Scientist: An exposed tryptophan sits just ahead of the paired cysteines in our target, a thiol-disulfide isomerase or thioredoxin from Thermoleophilum album. We begin with a 64-residue minibinder against that site.

The target is: MGDGRFLNRAPSGARIALVVALTVSLSACGAGQRDATRPVPRIQQAPPPLARLYAQPSTLRPADEKSLQRTLQGLRGYPVVVNKWASWCGPCRAEFPLLREAALRLGRRVAFVGLNSEDASGPARSFLREEPVPYPSLRDGDGALARSLGIERVFPATVFFDRRGRRTHVKYGPYRTLAELLSDVERYAL

The starting binder is: MRERITLTEEELRQQLDAEMRRNPNGPFARRVRSGRPTAADLDAFLRFLQRLLRRKGVDVRLER

Structure prediction before any mutation:
């Protein structure tokens, strides 16, 4: 019977060396060096109103109808893209990389804002850690802000406002490609 | 041109679950007795979404 006795005997001190070697190999794979935390991307060199908007990216900002209106008022002169999402929404997660990229490309010309709707704050913050974006999200726990924007209760939805604050379009359902999203930003925001 | 949304069955279920949380005493919460919605419950909810979004010029479909 060859080397197959490792399973059948209480090990002595010699087997401790084998365990140490295995742990060193796992450490060399960099498991602790590849944690799931992603750096938060940033939009640089934005005009002052947009730079203020992006000061705390990938966060949940407390909001009510008054603060929503102040935010939109302060963005007059720029088109606005509002993305309604929730942490329990699989299609919302699937499209977030597209919104992140669009915001990095166009965020100096177009204001990007999330709307975290009908969701719990804890899961929503975890979602933003896993899928960081260069813009803030407004908290809309009961869905009242989405209703005030005229968004029906389907997730996700993306709302477009022109430079004067007029709603120009609502996209219901997820964007499936970056090209589709960028085309809508060009058509309805720019 | 009328906008179109195509939902998978799982996406439709997520939307139904949200409706039941939103309206815990509403018709869908009462319809779904426990745990998981049936195919008939999903069909009823799909028809509800279709009526809701039709007024917004949106056609909602279920992916095959």
């Amino acid at each position: 019977m060859g080397d197959g006795r490792f399973l059948n005997r209480a090990p002595s001190g010699a087997r401790i060396a084998l365990v140490v070697a295995l742990t060193v190999s796992l450490s060399a794979c960099g498991a602790g060096q590849r944690d799931a935390t992603r750096p938060v991307p940033r939009i640089q060199q934005a005009p002052p109103p947009l730079a203020r908007l992006y000061a705390q990216p990938s966060t949940l900002r407390p909001a009510d109808e008054k603060s929503l209106q102040r935010t939109l008022q302060g963005l007059r002169g720029y088109p606005v893209v509002v993305n309604k999402w929730a942490s329990w929404c699989g299609p919302c997660r699937a499209e977030f990389p597209l919104l992140r990229e669009a915001a990095l490309r166009l965020g100096r010309r177009v204001a990007f804002v999330g709307l975290n709707s009908e969701d719990a704050s804890g899961p929503a913050r975890s979602f933003l850690r896993e899928e960081p974006v260069p813009y803030p999200s407004l908290r809309d726990g009961d869905g009242a802000l989405a209703r005030s924007l005229g968004i029906e209760r389907v997730f996700p939805a993306t709302v477009f406002f022109d430079r004067r604050g007029r709603r120009t379009h609502v996209k219901y359902g997820p964007y499936r490609t970056l090209a589709e999203l960028l085309s809508d930003v060009e058509r309805y925001a720019l | 041109m009328r906008e179109r949304i195509t939902l998978t069955e799982e996406e439709l279920r997520q939307q139904l679950d949200a409706e039941m949380r939103r309206n815990p005493n509403g018709p869908f919460a009462r319809r779904v007795r426990s745990g998981r919605p049936t195919a008939a419950d999903l069909d009823a909810f799909l028809r509800f979404l279709q009526r809701l979004l039709r007024r917004k010029g949106v056609d909602v479909r279920l992916e095959r």

How does it sit?

Colleague: All the structures and outcomes here are computed, so they are plausible but untested. The binder's first helix lies along the target's W88, P91 and F155, and its third helix meets the target's loop from E152 to V154. Both binder strands reach the target's Y172. Each mutant is compared with the template, meaning the best design so far.

Scientist: The binder's A18, in the first helix, rests against the target's W88. True or false: A18->G weakens predicted binding.

Colleague: True, and by a wide margin. The mutant cannot be placed on the target with confidence. Glycine removes the methyl group that meets the tryptophan and also makes a helix less stable, and either could be responsible. Alanine stays.

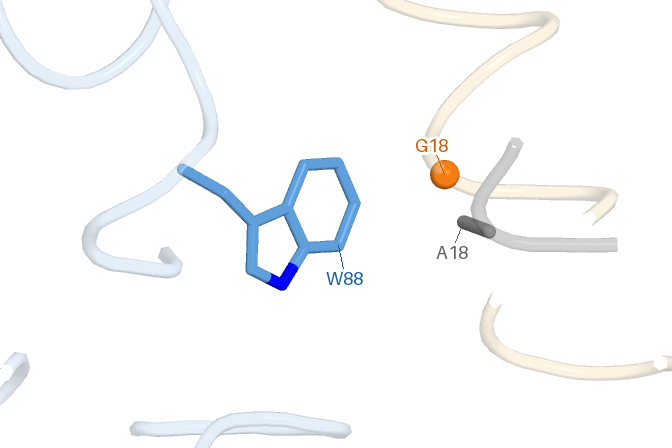
A18->G beside the target's W88, with the old side chain in gray, the new one in orange and target residues in blue. Here and below, any dashes link polar atoms that lie close in one sampled model; the text goes by what most predictions agree on, which may be fewer bonds.

Scientist: In the binder's first strand, I5 leans on the target's Y172. Does I5->L hurt or help binding in the model?

Colleague: It helps, and this mutant becomes the template. Leucine still lies against Y172, although the binder's V58 loses touch with that ring. The contacts alone don't explain the gain. Leucine branches farther from the backbone than isoleucine, which may let it fit the tyrosine more comfortably.

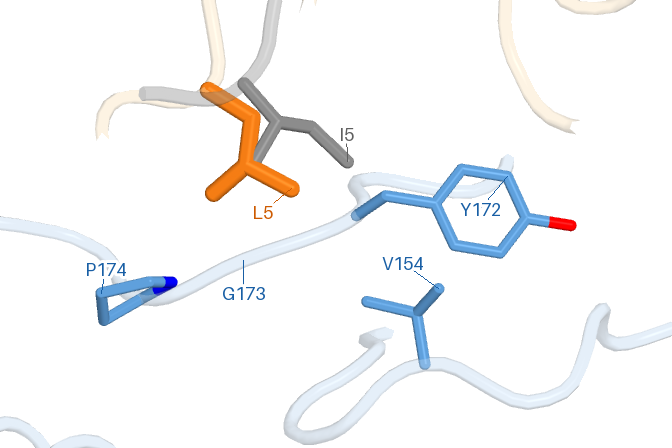
I5->L with the target's V154, Y172, G173 and P174.

Scientist: Take that new L5, against the target's Y172. Any predicted binding penalty from L5->V?

Colleague: Yes, a penalty, so leucine stays. Valine still reaches Y172, but it is shorter and, like isoleucine, branches right beside the backbone. Leucine beats both, which suggests that shape matters here as well as hydrophobicity.

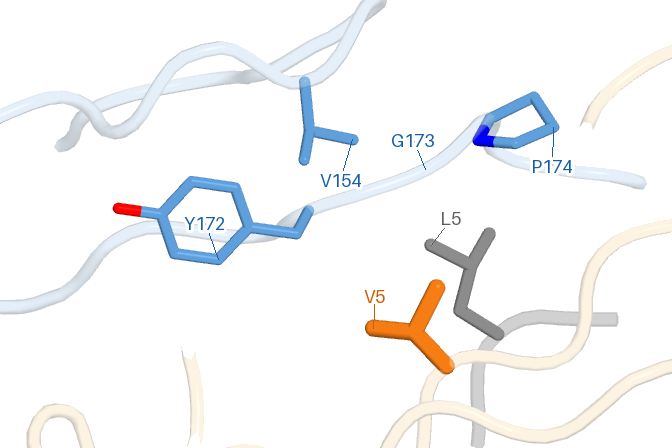
L5->V with the target's V154, Y172, G173 and P174.

Scientist: Next door, the binder's R4 has no lasting contact with the target. True or false: R4->E is expected to weaken binding.

Colleague: False; predicted binding barely shifts. Glutamate finds no steady partner either, so the reversed charge probably goes unfelt at the interface. The template keeps R4.

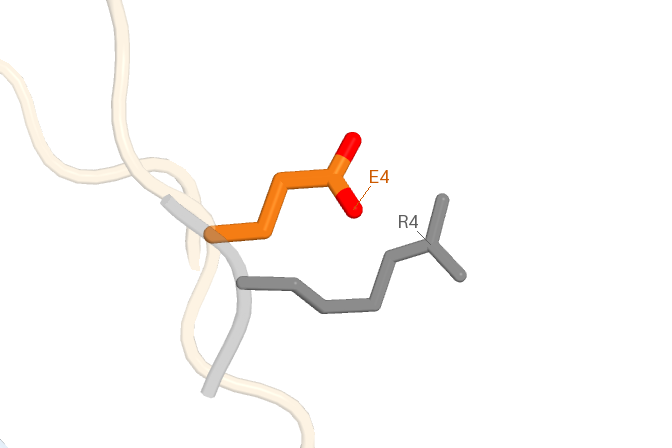
R4->E, with no target residue near enough to be drawn.

Scientist: E3, on the same binder strand, hydrogen-bonds to the target's H169. Say whether E3->Q hurts or helps predicted binding.

Colleague: It helps, and Q3 joins L5 in the template. Glutamine rests against H169 and hydrogen-bonds to the backbone of the target's V170 and Y172, while the binder's V58 regains its contact with Y172. An amide can both donate and accept hydrogen bonds, whereas charged glutamate only accepts. That likely suits the exposed backbone of a target strand.

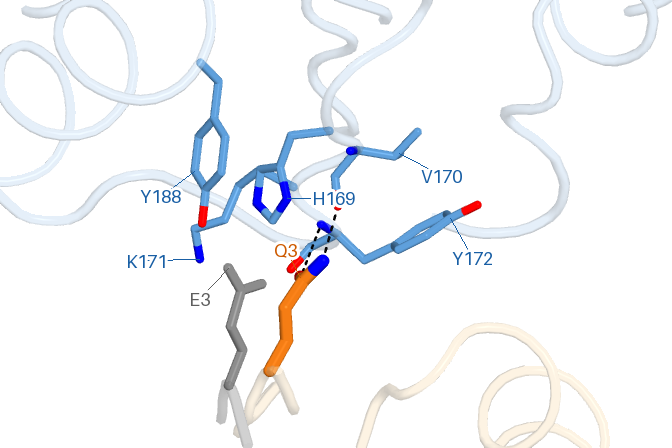
E3->Q with the target's H169, V170, K171, Y172 and Y188.

Scientist: In the binder's third helix, L52 now only grazes the target's R153. Any computed penalty from L52->E?

Colleague: None, and no bonus either. Glutamate lies along R153 and forms a salt bridge with it. The binder's R22 also gains a hydrogen bond to that arginine's backbone, and the binder's K56 reaches the target's Y172. An exposed salt bridge may only repay the cost of drawing its charges away from water. L52 stays.

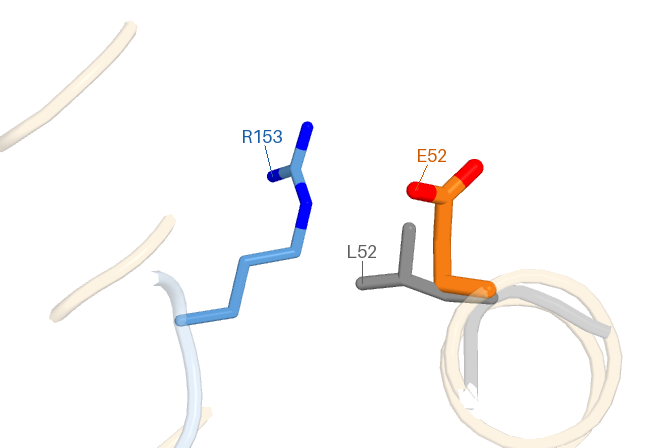
L52->E beside the target's R153.

Scientist: Back in the first strand, the binder's L7 makes no consistent contact with the target. True or false: L7->Y makes it a weaker binder in the model.

Colleague: False, it is predicted to be stronger, and Y7 enters the template. Tyrosine hydrogen-bonds to the backbone of the target's F155, presumably because its long ring carries a hydroxyl to a spot leucine cannot use. The binder's Q14, L49 and K56 also pick up contacts with the target's W88, V154 and Y172, respectively, so the whole interface may sit more snugly.

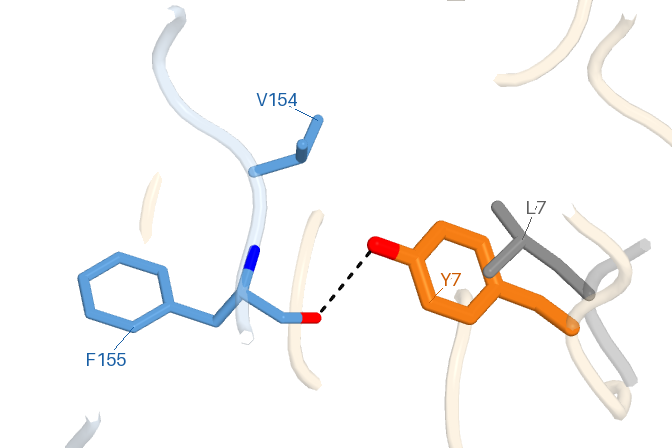
L7->Y with the target's V154 and F155.

Scientist: V58, in the binder's second strand, sits against the target's Y172. Is V58->A expected to hurt or help binding?

Colleague: Neither. Alanine only brushes Y172, while the binder's L5 gains a contact with the target's G173. That may compensate, or the valine may contribute little to begin with. The template retains V58.

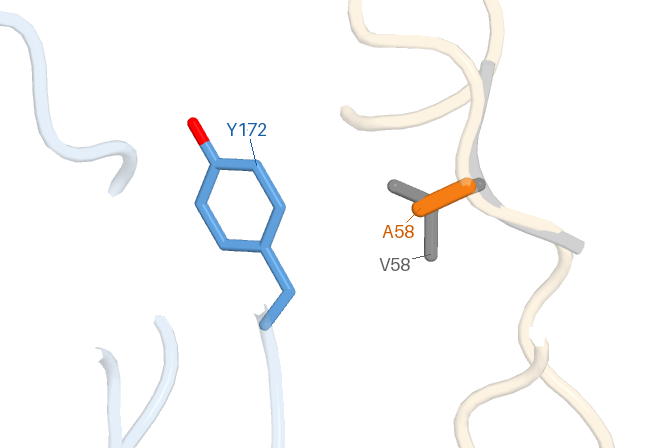
V58->A beside the target's Y172.

Scientist: The binder's R21, in the first helix, just skims the target's W88. Any predicted binding penalty from R21->W?

Colleague: Yes, a large one, so R21 stays. The new tryptophan makes no stable contact with the target, although the binder's R22 moves against the target's E118. Losing so light a touch hardly explains the drop. Perhaps a rigid ring fits poorly where a flexible, charged side chain can turn toward water.

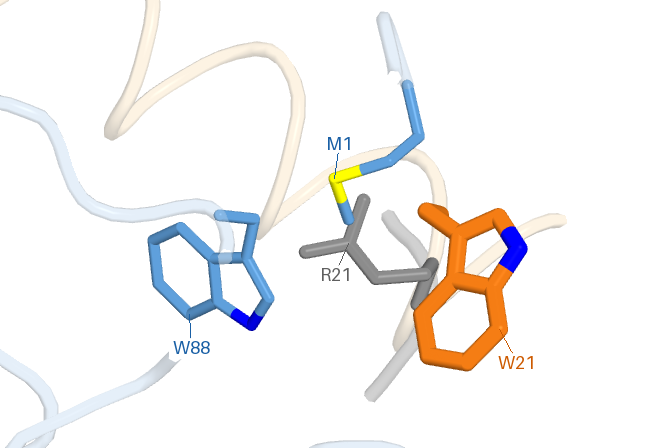
R21->W with the target's M1 and W88.

Scientist: Return to the binder's R4, which has no regular partner on the target. True or false: R4->A weakens predicted binding.

Colleague: False; it hardly changes, and the template is unaltered. Alanine has only a glancing contact with the target's K171. With positive, negative and small neutral side chains faring alike, this position appears to matter little to the interface.

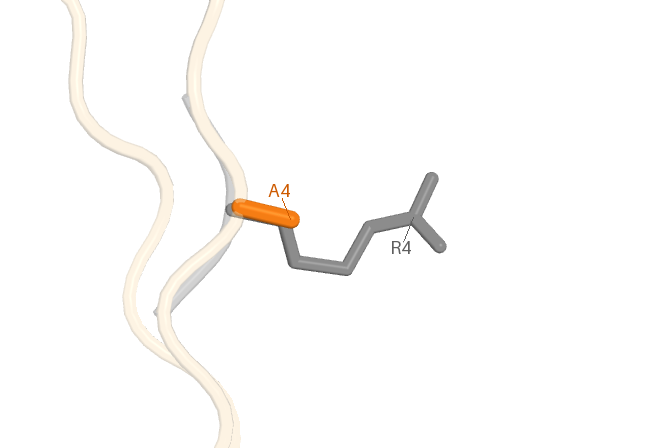
R4->A, with no target residue close enough to show.

Scientist: Q14, in the binder's first helix, lies against the target's W88 and hydrogen-bonds to the backbone of W88 and G90. Does Q14->I hurt or help in the predictions?

Colleague: Neither. Isoleucine keeps the contact with W88, but its side chain cannot make those hydrogen bonds. The binder's Y7 also loses its bond to the target's F155, and the binder's L49 leaves the target's V154. Hydrophobic contact with the tryptophan may offset these losses. Q14 remains.

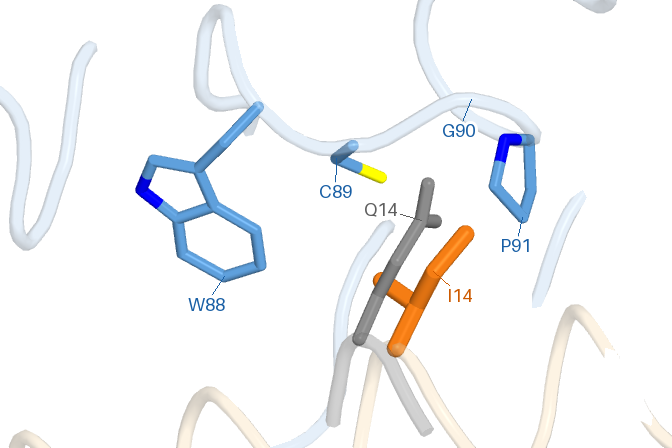
Q14->I with the target's W88, C89, G90 and P91.

Scientist: Consider the binder's R21 again, with its faint touch on the target's W88. Any modelled binding penalty from R21->Y?

Colleague: Yes, a heavy penalty, and arginine is kept. Tyrosine finds no lasting hold on the target. The binder's R22 again settles against the target's E118, and the binder's L52 comes away from the target's R153. Both aromatic replacements fare badly, so arginine's charge or flexibility may matter, though the contacts don't show how.

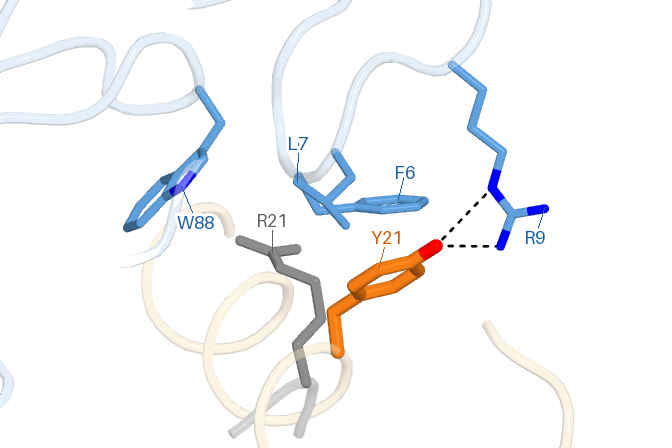
R21->Y with the target's F6, L7, R9 and W88.

Scientist: The binder's V58 still rests on the target's Y172. True or false: V58->F is predicted to weaken binding.

Colleague: True, greatly. The prediction no longer settles on a reliable arrangement of the complex, and V58 stays. Since alanine is tolerated here, the likely trouble is bulk: phenylalanine may crowd the target's strand or the binder's own core.

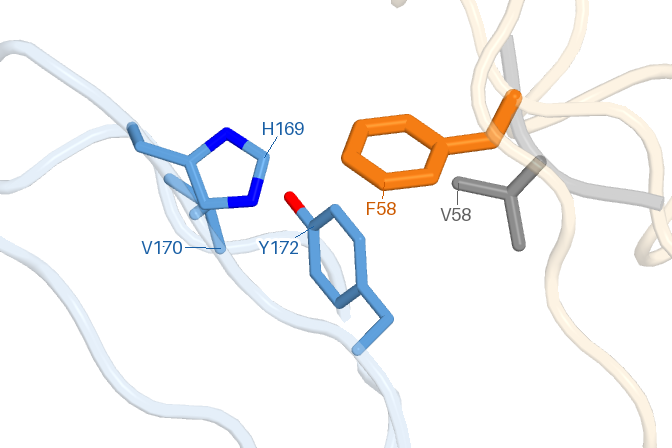
V58->F with the target's H169, V170 and Y172.

Scientist: L49, in the binder's third helix, nestles against the target's V154. Say whether L49->K hurts or helps computed binding.

Colleague: It hurts, so the template keeps leucine. Lysine trades the V154 contact for a hydrogen bond to the backbone of the target's R153. The binder's L5 also loses the target's Y172, and the binder's Y7 and Q15 each lose a contact with the target's F155. A charge in this hydrophobic patch probably unsettles the packing around it.

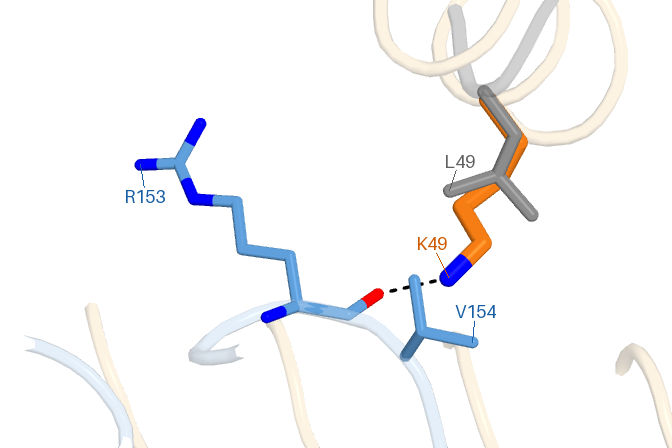
L49->K with the target's R153 and V154.

Scientist: R22, in the binder's first helix, forms a salt bridge with the target's E118, and lies against the target's R153 despite their like charges. Any predicted binding penalty from R22->Q?

Colleague: Yes, a penalty, and R22 stays. Glutamine touches E118, but both the salt bridge and the contact with R153 are gone. Those interactions seem to be worth more than any relief from the repulsion between the arginines.

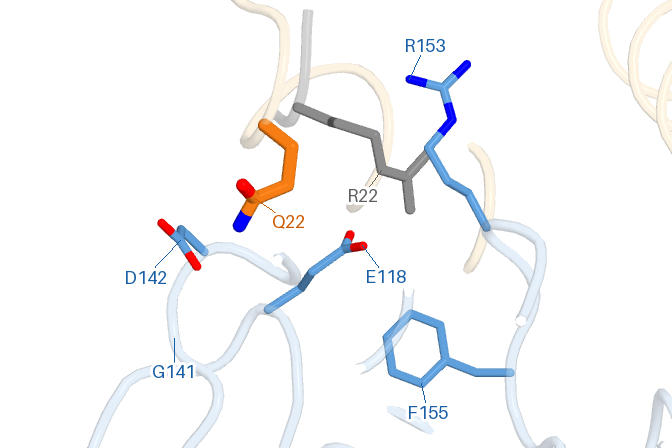
R22->Q with the target's E118, G141, D142, R153 and F155.

Scientist: Which design comes out best overall?

Colleague: The template carrying E3->Q, I5->L and L7->Y, all in the first strand. It is predicted to bind far better than the starting design, with a confidently modelled interface.

Its sequence is: MRQRLTYTEEELRQQLDAEMRRNPNGPFARRVRSGRPTAADLDAFLRFLQRLLRRKGVDVRLER

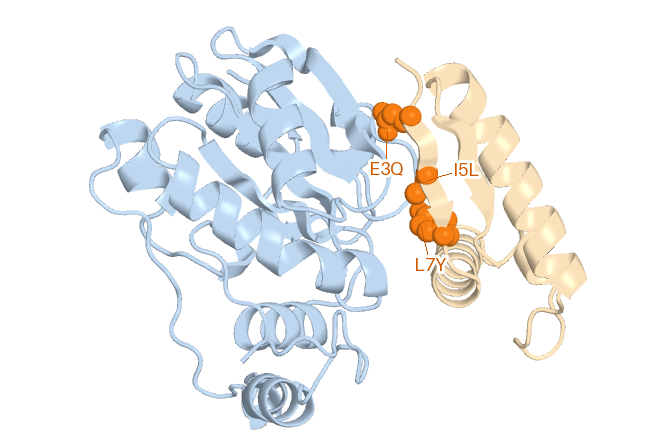
The final complex, with the target in pale blue, the binder in pale orange and the side chains that differ from the start as orange spheres.

Scientist: So what does this target want from a binder?

Colleague: The predictions favor side chains that hydrogen-bond to its exposed backbone: glutamine at binder position 3 for the target's V170 and Y172, and tyrosine at 7 for its F155. They favor hydrophobic contact nearby, with leucine at 5 against Y172, leucine at 49 against V154, and valine or alanine at 58. At the target's W88, they favor alanine at binder position 18 and accept glutamine or isoleucine at 14. Arginine is preferred at 21, and at 22, where it pairs with the target's E118.

The binder's T6, E11, Q15, E19, L53 and K56 also form part of the modelled interface, but no mutant tests them. Position 4 is permissive, and 52 takes leucine or glutamate. The predictions argue against glycine at 18, large aromatic rings at 21 or 58, valine at 5, lysine at 49, and giving up the salt bridge at 22.